# Mutations in a nanobody designed against a head-tail connector protein

The target is a head-tail connector protein from Alphaproteobacteria, possibly a single domain of it.

Target sequence: MTDLSALKLHLRLDADDTSEDTLLEAKLAAATAMARAYTGTSRTGPVRDEAILKIAAELYENREADAAPVEALRLLDPFRNWTFG

Starting nanobody (VHH), numbered sequentially along the chain: QVQLQESGGGSVQAGGSLKLSCAASGRTSSIALMGWFRQAPGQDREFVATIVDGGFTLYADSVKGRFTISRDNAKNTGYLQMNSLKPEDTAVYYCAADVPRPGSPTDLDTYWGQGTQVTVSS

Structure prediction before any mutation:
């Protein structure tokens, strides 16, 4: 499950603190888009969910812009699909 | 909604370079990811490169080191610099943009351009 509450829990943020919701939603959207581009699919599942949360957390922590979240993306390697459709 | 228009395609000889552009219009502030995909005759559309808001990039192994994706947020335009082109890079190149639905950041709508032909000859 990849939603705002799950990301807050992953980052150990207070679920009732909504002060960064717009930023966190943007990071979830970017992470979801990266997972879709990397795998070629939008299918859900627990490994994909964990990869998305890890990617979003990396984006939120404002690491180097050129540092791709390689470890999180490698969780998706078994699901890579070269076709769109 | 978002509309995408590719430009910059054409014919070059192997070893040459081209730069593709993807101009976005409409609700462009919501674009979470811009990317390039390609489709050769008789093959499925394949991922080439993506860039997310925040600047992270991802490349297909077949183009890494030769292609560079970039984005100019002020112009709402993405670019794909293609160097050291090979005949196997010949394809129609499509620009794509992922836009999250409001309040549902993992529900993405994907918008596509109409494509631009890239032909690389020996």

All structures and outcomes described here are computed predictions, and none is an experimental measurement.

Trial 1. T50H and V52A alter the binder's CDR2, where Thr50 grazes target Ala37 and Val52 rests against target Ala30 and Met34. The pair is predicted to be harmful relative to the starting design. No reliable binding mode emerges. Histidine may crowd the target helix, or alanine may leave its nonpolar face poorly covered.

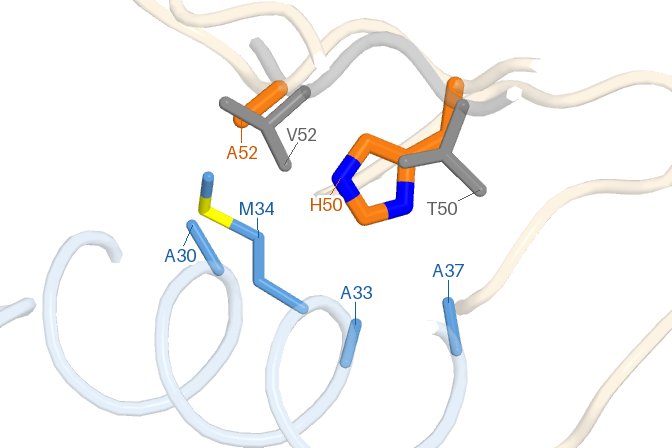
V52A and T50H beside target Ala30, Ala33, Met34 and Ala37, with old side chains in gray, new ones in orange and target residues in blue. Dashes in these pictures mark polar contacts in a single prediction; some don't hold up in repeat predictions, and the text doesn't count them.

Trial 2. L33M replaces a CDR1 leucine lying on target Ala33 and Met34, and P105F replaces a CDR3 proline against target Glu25, Leu28 and Ala29. The variant underperforms in silico, and its placement is uncertain. Both new residues are hydrophobic, so shape may be the problem, including loss of the proline ring that restrains the loop.

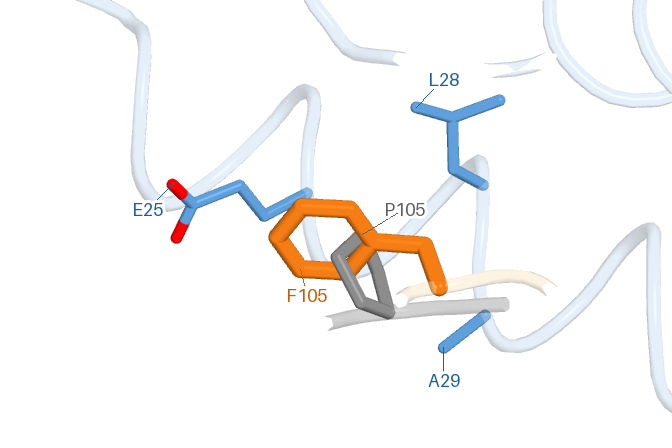
P105F with target Glu25, Leu28 and Ala29.

Trial 3. The mutations are L33E, G54Y, D98N and T110L. Binder Leu33 covers target Ala33 and Met34, and Gly54 brushes target Ala65. In CDR3, Asp98 touches target Ala33 and forms a salt bridge with target Arg36, to which Thr110 hydrogen-bonds. The set is expected to reduce affinity. The complex cannot be modelled with confidence, plausibly because a charge lands on a nonpolar patch while both polar partners of Arg36 are altered.

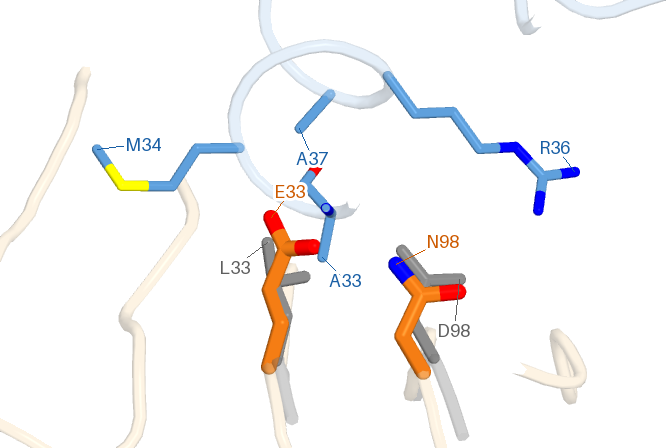
L33E and D98N, superimposed on the earlier design's pose, with target Ala33, Met34, Arg36 and Ala37.

Trial 4. V52I and L58F enlarge two CDR2 residues: Val52, on target Ala30 and Met34, and Leu58, against target Tyr38. Together they are predicted to be harmful, and the starting design remains the running best. No dependable pose is found, which may mean that at least one site has little spare room.

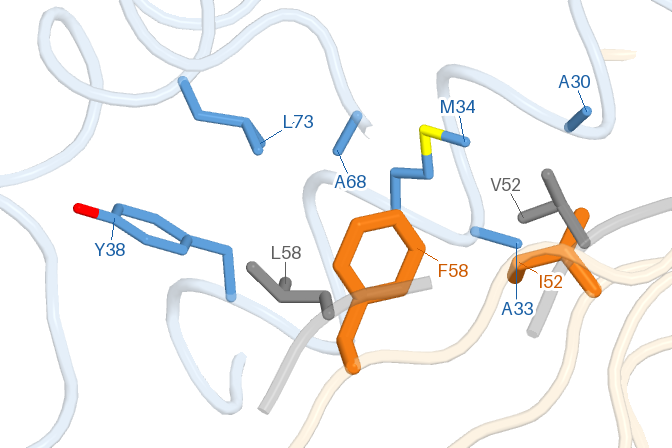
L58F and V52I among target Ala30, Ala33, Met34, Tyr38, Ala68 and Leu73.

Trial 5. A32V changes a CDR1 alanine touching target Ala29, and F56V changes a CDR2 phenylalanine contacting target Leu59, Ala65 and Ala67. The pair is expected to enhance affinity greatly and becomes the running best. Binder Val32 keeps its partner, while Val56 meets target Leu59, Ala67 and Ala68. Binder Thr57 gains a main-chain hydrogen bond with target Asp66, Leu58 reaches target Ala68, and Thr110 settles against target Arg36. The smaller valine may let CDR2 pair its backbone with the target loop, although neither mutation is tested alone.

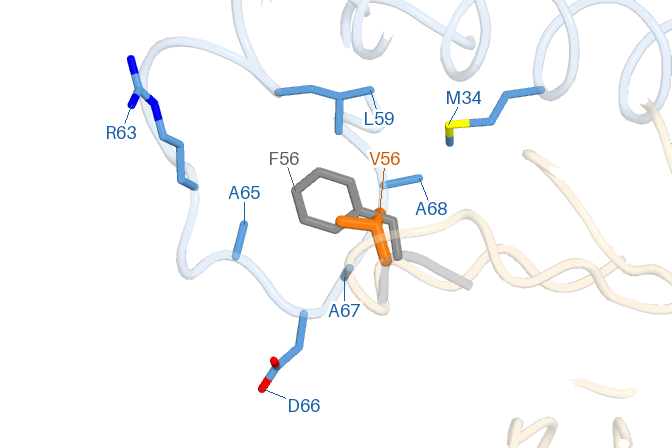
F56V with target Met34, Leu59, Arg63, Ala65, Asp66, Ala67 and Ala68.

Trial 6. V32M and P105K act on binder Val32, which touches target Ala29, and Pro105, which lies along target Glu25, Leu28 and Ala29. This variant underperforms the running best by a wide margin in silico. It has no well-defined pose. Long, flexible side chains probably fit this stretch of helix less well than compact ones, even with a glutamate near the lysine.

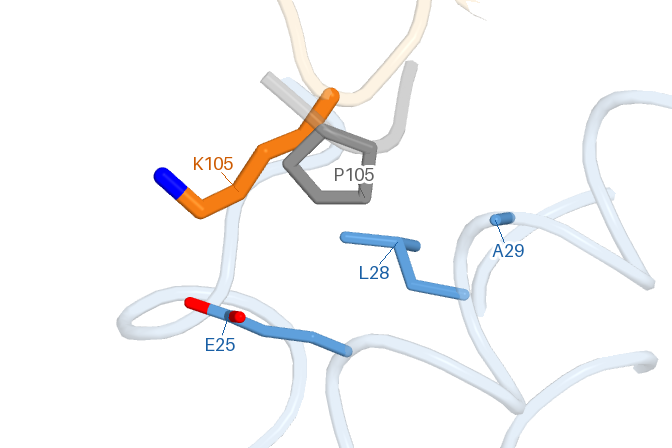
P105K beside target Glu25, Leu28 and Ala29.

Trial 7. This trial combines V52T, D53N, L58N and D98Y. Binder Val52 contacts target Ala30 and Met34, Asp53 has no consistent partner, and Leu58 touches target Tyr38, Ala68 and Leu73. Binder Asp98 lies on target Ala33 and Arg36, pairing with the latter's charge. The combination is predicted to be helpful, and all four mutations are carried forward. Binder Thr52 keeps target Met34, Asn58 keeps target Ala68 and Leu73, and Asn53 stays unengaged. Tyr98 gives up the salt bridge but spans target Ala33, Arg36 and Ala37, and binder Leu108 gains a backbone hydrogen bond to Arg36. A broad ring over the alanines and the arginine may outweigh the lost ion pair, though the credit cannot be divided.

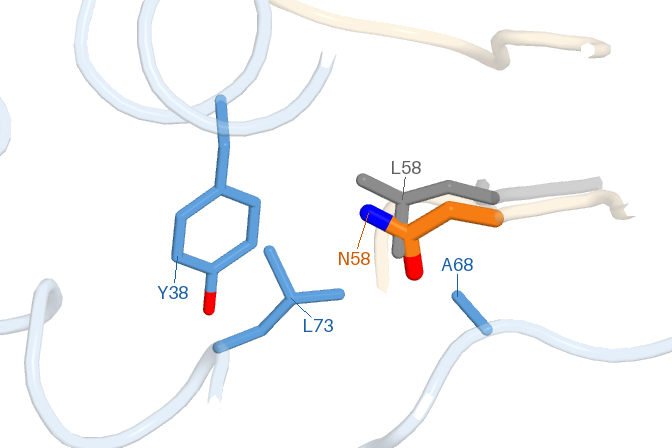
L58N with target Tyr38, Ala68 and Leu73.

Trial 8. Y98L and L108W both fall in CDR3. Tyr98 covers target Ala33, Arg36 and Ala37, while Leu108 touches target Thr32 and Ala33 and hydrogen-bonds to Arg36 through its backbone. A large reduction in affinity is expected. The binder is not reliably placed; leucine may cover too little of the helix, and tryptophan may be too bulky next to it.

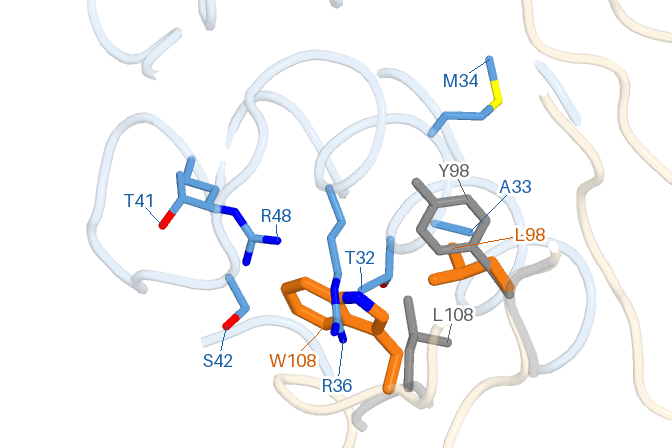
L108W and Y98L, overlaid on the earlier design's pose, with target Thr32, Ala33, Met34, Arg36, Thr41, Ser42 and Arg48.

Trial 9. Y98I removes the binder's ring from target Ala33, Arg36 and Ala37, and T106Y replaces a CDR3 threonine touching target Thr2, Leu28 and Thr32. The prediction is that the pair is very harmful. With no trustworthy complex to inspect, the cause is unclear, but a branched side chain may be a poor substitute for the flat ring at 98.

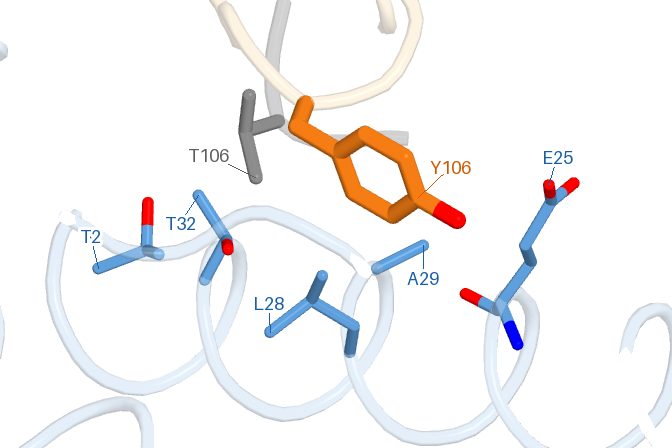
T106Y with target Thr2, Glu25, Leu28, Ala29 and Thr32.

Trial 10. L33G and R101K accompany the reversions N53D and N58L. Binder Leu33 sits on target Ala33 and Met34, Asn58 meets target Ala68 and Leu73, and neither Asn53 nor Arg101 holds a lasting contact. In silico, the variant underperforms. Binder Gly33 only skims target Ala33, Asp53 grazes target Ala30, and Lys101 stays free. Binder Leu58 contacts target Met34, Tyr38 and Leu73, and Thr50 gains target Met34 and Ala37, but Val56 and the Thr57 backbone both let go of target Ala68. CDR2 may be shifting toward the space vacated by Leu33, at the cost of its hold on the target loop.

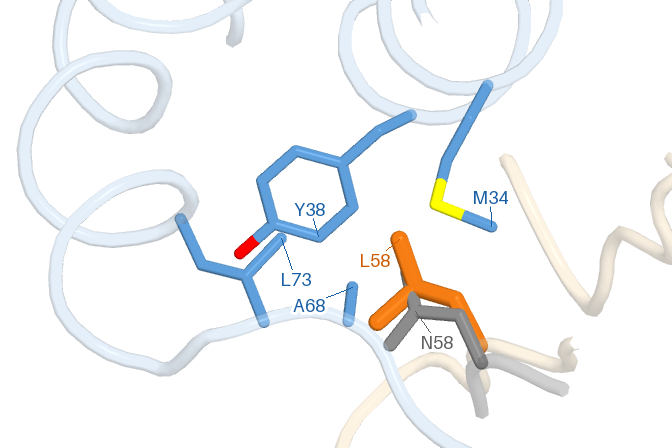
N58L among target Met34, Tyr38, Ala68 and Leu73.

Trial 11. The mutations are V32F, T50K, Y98F and T106L. Binder Val32 touches target Ala29 and Ala30, Thr50 brushes target Ala37, Tyr98 spans target Ala33, Arg36 and Ala37, and Thr106 meets target Thr2, Leu28 and Thr32. They are expected to reduce affinity sharply. No convincing pose results, perhaps because three small residues grow at once where the binder already lies close to the target.

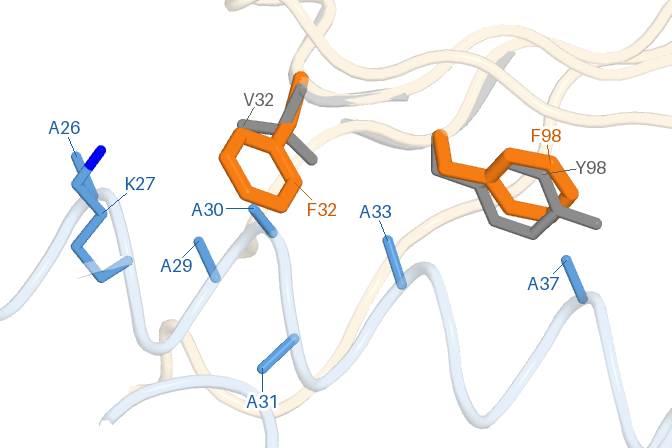
V32F and Y98F, placed on the earlier design's pose, with target Ala26, Lys27, Ala29, Ala30, Ala31, Ala33 and Ala37.

Trial 12. V32Y, G55R, Y98F and L108I are made together. Binder Val32 lies on target Ala29 and Ala30, Gly55 grazes target Asp66, and Tyr98 covers target Ala33, Arg36 and Ala37. Binder Leu108 touches target Thr32 and Ala33, with a backbone hydrogen bond to Arg36. The set is predicted to be strongly harmful. Binder Tyr32 trades target Ala30 for Ala26, Phe98 loses target Ala33, and Arg55 still only skims Asp66. Binder Ile108 keeps its nonpolar contacts, but neither it nor Thr110 hydrogen-bonds to Arg36. Framework Phe37 and Trp112 meet target Phe84, and binder Asp61 pairs with target Arg74. These additions apparently cannot offset a looser fit on the helix.

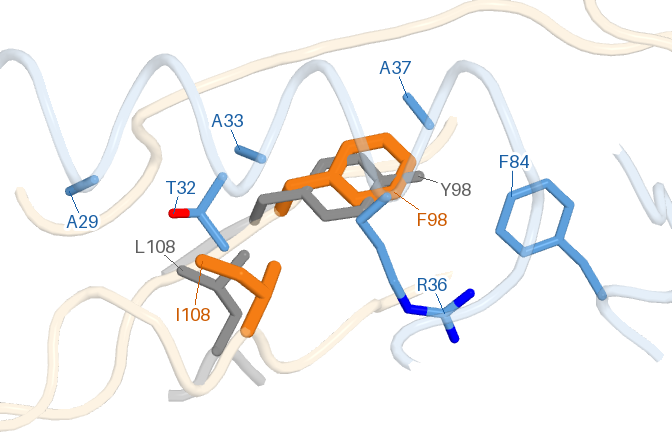
L108I and Y98F with target Ala29, Thr32, Ala33, Arg36, Ala37 and Phe84.

Trial 13. G54F changes a CDR2 glycine that now has no regular target contact, and T110E changes a CDR3 threonine hydrogen-bonded to target Arg36. The variant outperforms the running best in silico and replaces it. Binder Phe54 reaches target Lys27, Ala30 and Leu59, and Glu110 forms a salt bridge with Arg36. The binder's Phe47 loses target Tyr38, Asn58 loses target Leu73, and Leu108 loses its backbone hydrogen bond. New nonpolar burial and a restored ion pair probably compensate. The similar G54Y in trial 3 came with other mutations, so that result says little about a ring here.

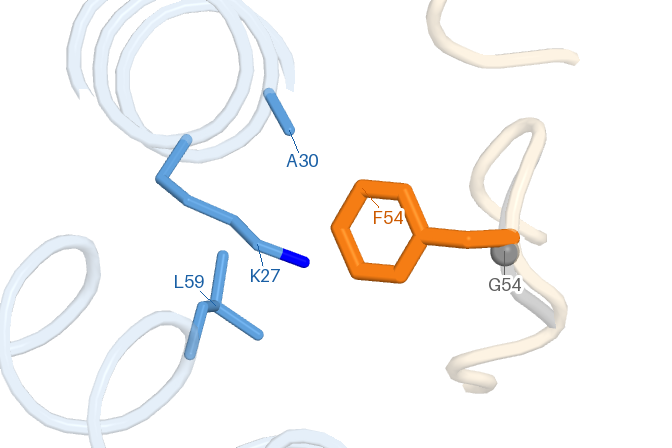
G54F with target Lys27, Ala30 and Leu59.

Trial 14. L33F and P105V replace binder Leu33, on target Ala33 and Met34, and Pro105, on target Glu25 and Ala29. Affinity is expected to fall substantially. Binder Phe33 extends to target Ala37, and Val105 exchanges target Glu25 for Leu28. Binder Val56 gains target Met34, but Thr52 loses it, while Phe47 leaves target Ala37 and Pro100 leaves target Ala29. The larger ring may displace its neighbors, and CDR3 may relax without the proline.

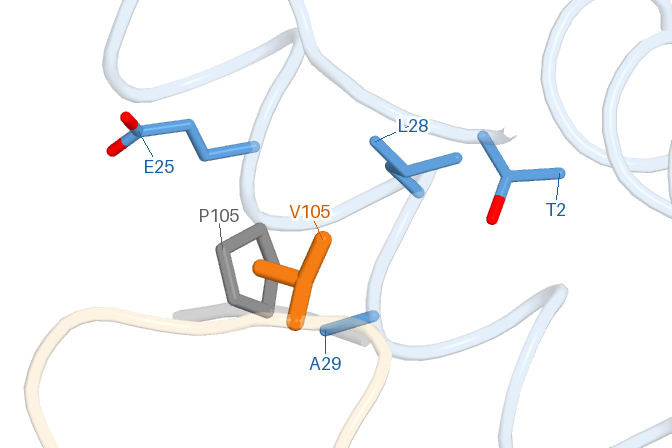
P105V beside target Thr2, Glu25, Leu28 and Ala29.

Trial 15. T57M and Y98V affect CDR2 and CDR3, respectively. Thr57 pairs its main chain with target Asp66 and Ala68 and also hydrogen-bonds to the Asp66 backbone through its side chain; Tyr98 covers target Ala33, Arg36 and Ala37. The mutations are predicted to be harmful, and the running best stands. Binder Met57 keeps the main-chain pairing and leans on Asp66 but lacks the side-chain bond, while Val98 reaches only Ala33. Losing the threonine hydroxyl, the ring's coverage or both could explain the decline.

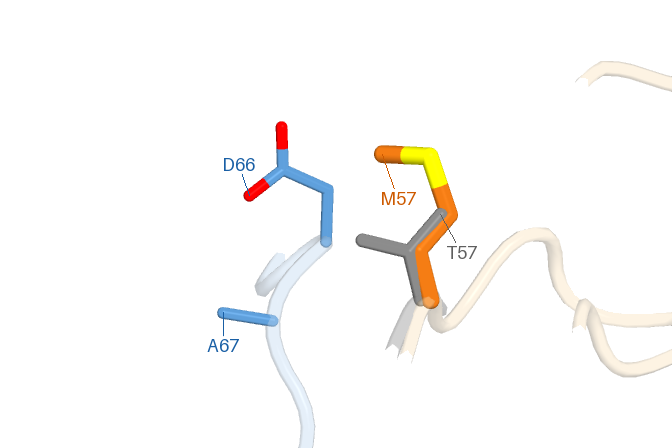
T57M with target Asp66 and Ala67.

Trial 16. F54V, P105L, T106N and L108R are combined. Binder Phe54 contacts target Lys27, Ala30 and Leu59, and Pro105 touches target Glu25 and Ala29. Binder Thr106 meets target Thr2 and Leu28, and Leu108 lies on target Thr32, Ala33 and Arg36. The variant underperforms severely in silico. Its position on the target is unresolved. Plausible causes include the loss of both rings and the placement of a positive charge beside target Arg36.

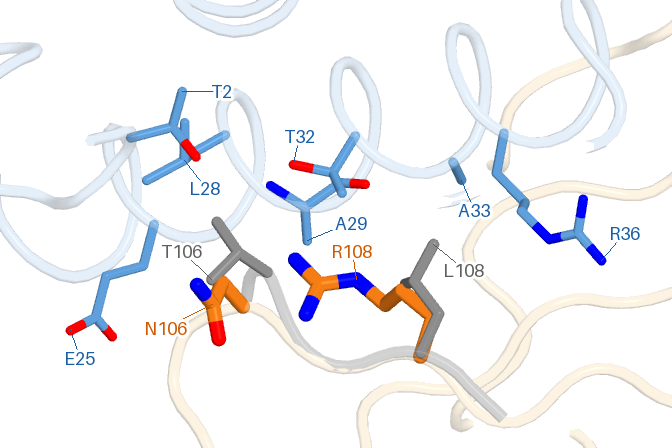
L108R and T106N, superimposed on the earlier design's pose, with target Thr2, Glu25, Leu28, Ala29, Thr32, Ala33 and Arg36.

The best design overall comes from trial 13 and carries A32V, V52T, D53N, G54F, F56V, L58N, D98Y and T110E. It far outperforms the starting design in silico, and its interface is predicted with confidence.

Final sequence: QVQLQESGGGSVQAGGSLKLSCAASGRTSSIVLMGWFRQAPGQDREFVATITNFGVTNYADSVKGRFTISRDNAKNTGYLQMNSLKPEDTAVYYCAAYVPRPGSPTDLDEYWGQGTQVTVSS

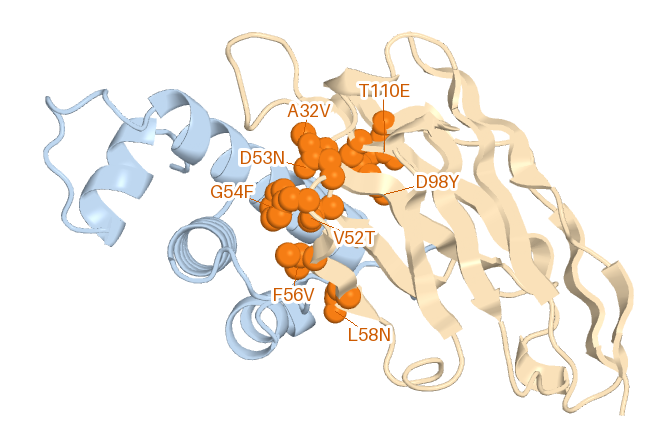
The final complex, with the target in pale blue, the binder in pale orange and side chains that differ from the start as orange spheres.

The predictions favor a binder that closely covers the target's alanine-rich helix from Glu25 to Ala37. Compact nonpolar residues suit much of it: binder Val32, Pro100 and Pro105 around target Ala29, and Leu33 and Leu108 around target Ala33. Small threonines at binder positions 52 and 106 meet target Met34 and Leu28, respectively. Aromatic rings are favored at 54, between target Lys27, Ala30 and Leu59, and as tyrosine at 98, over target Ala33, Arg36 and Ala37. Framework Phe37 and Phe47 also cover target Ala37, and an acidic residue at binder position 110 complements target Arg36. Against the target loop from Asp66 to Ala68, the preferred arrangement is a small valine at 56, a threonine at 57 that hydrogen-bonds to the backbone, and asparagine at 58.

The predictions disfavor side chains larger than valine at binder position 32, bulkier residues at 50, and the replacements tried for Leu33, Tyr98, Pro105, Thr106 and Leu108. Because every trial combines mutations, these preferences are inferred from groups of changes, and no single residue's contribution is established.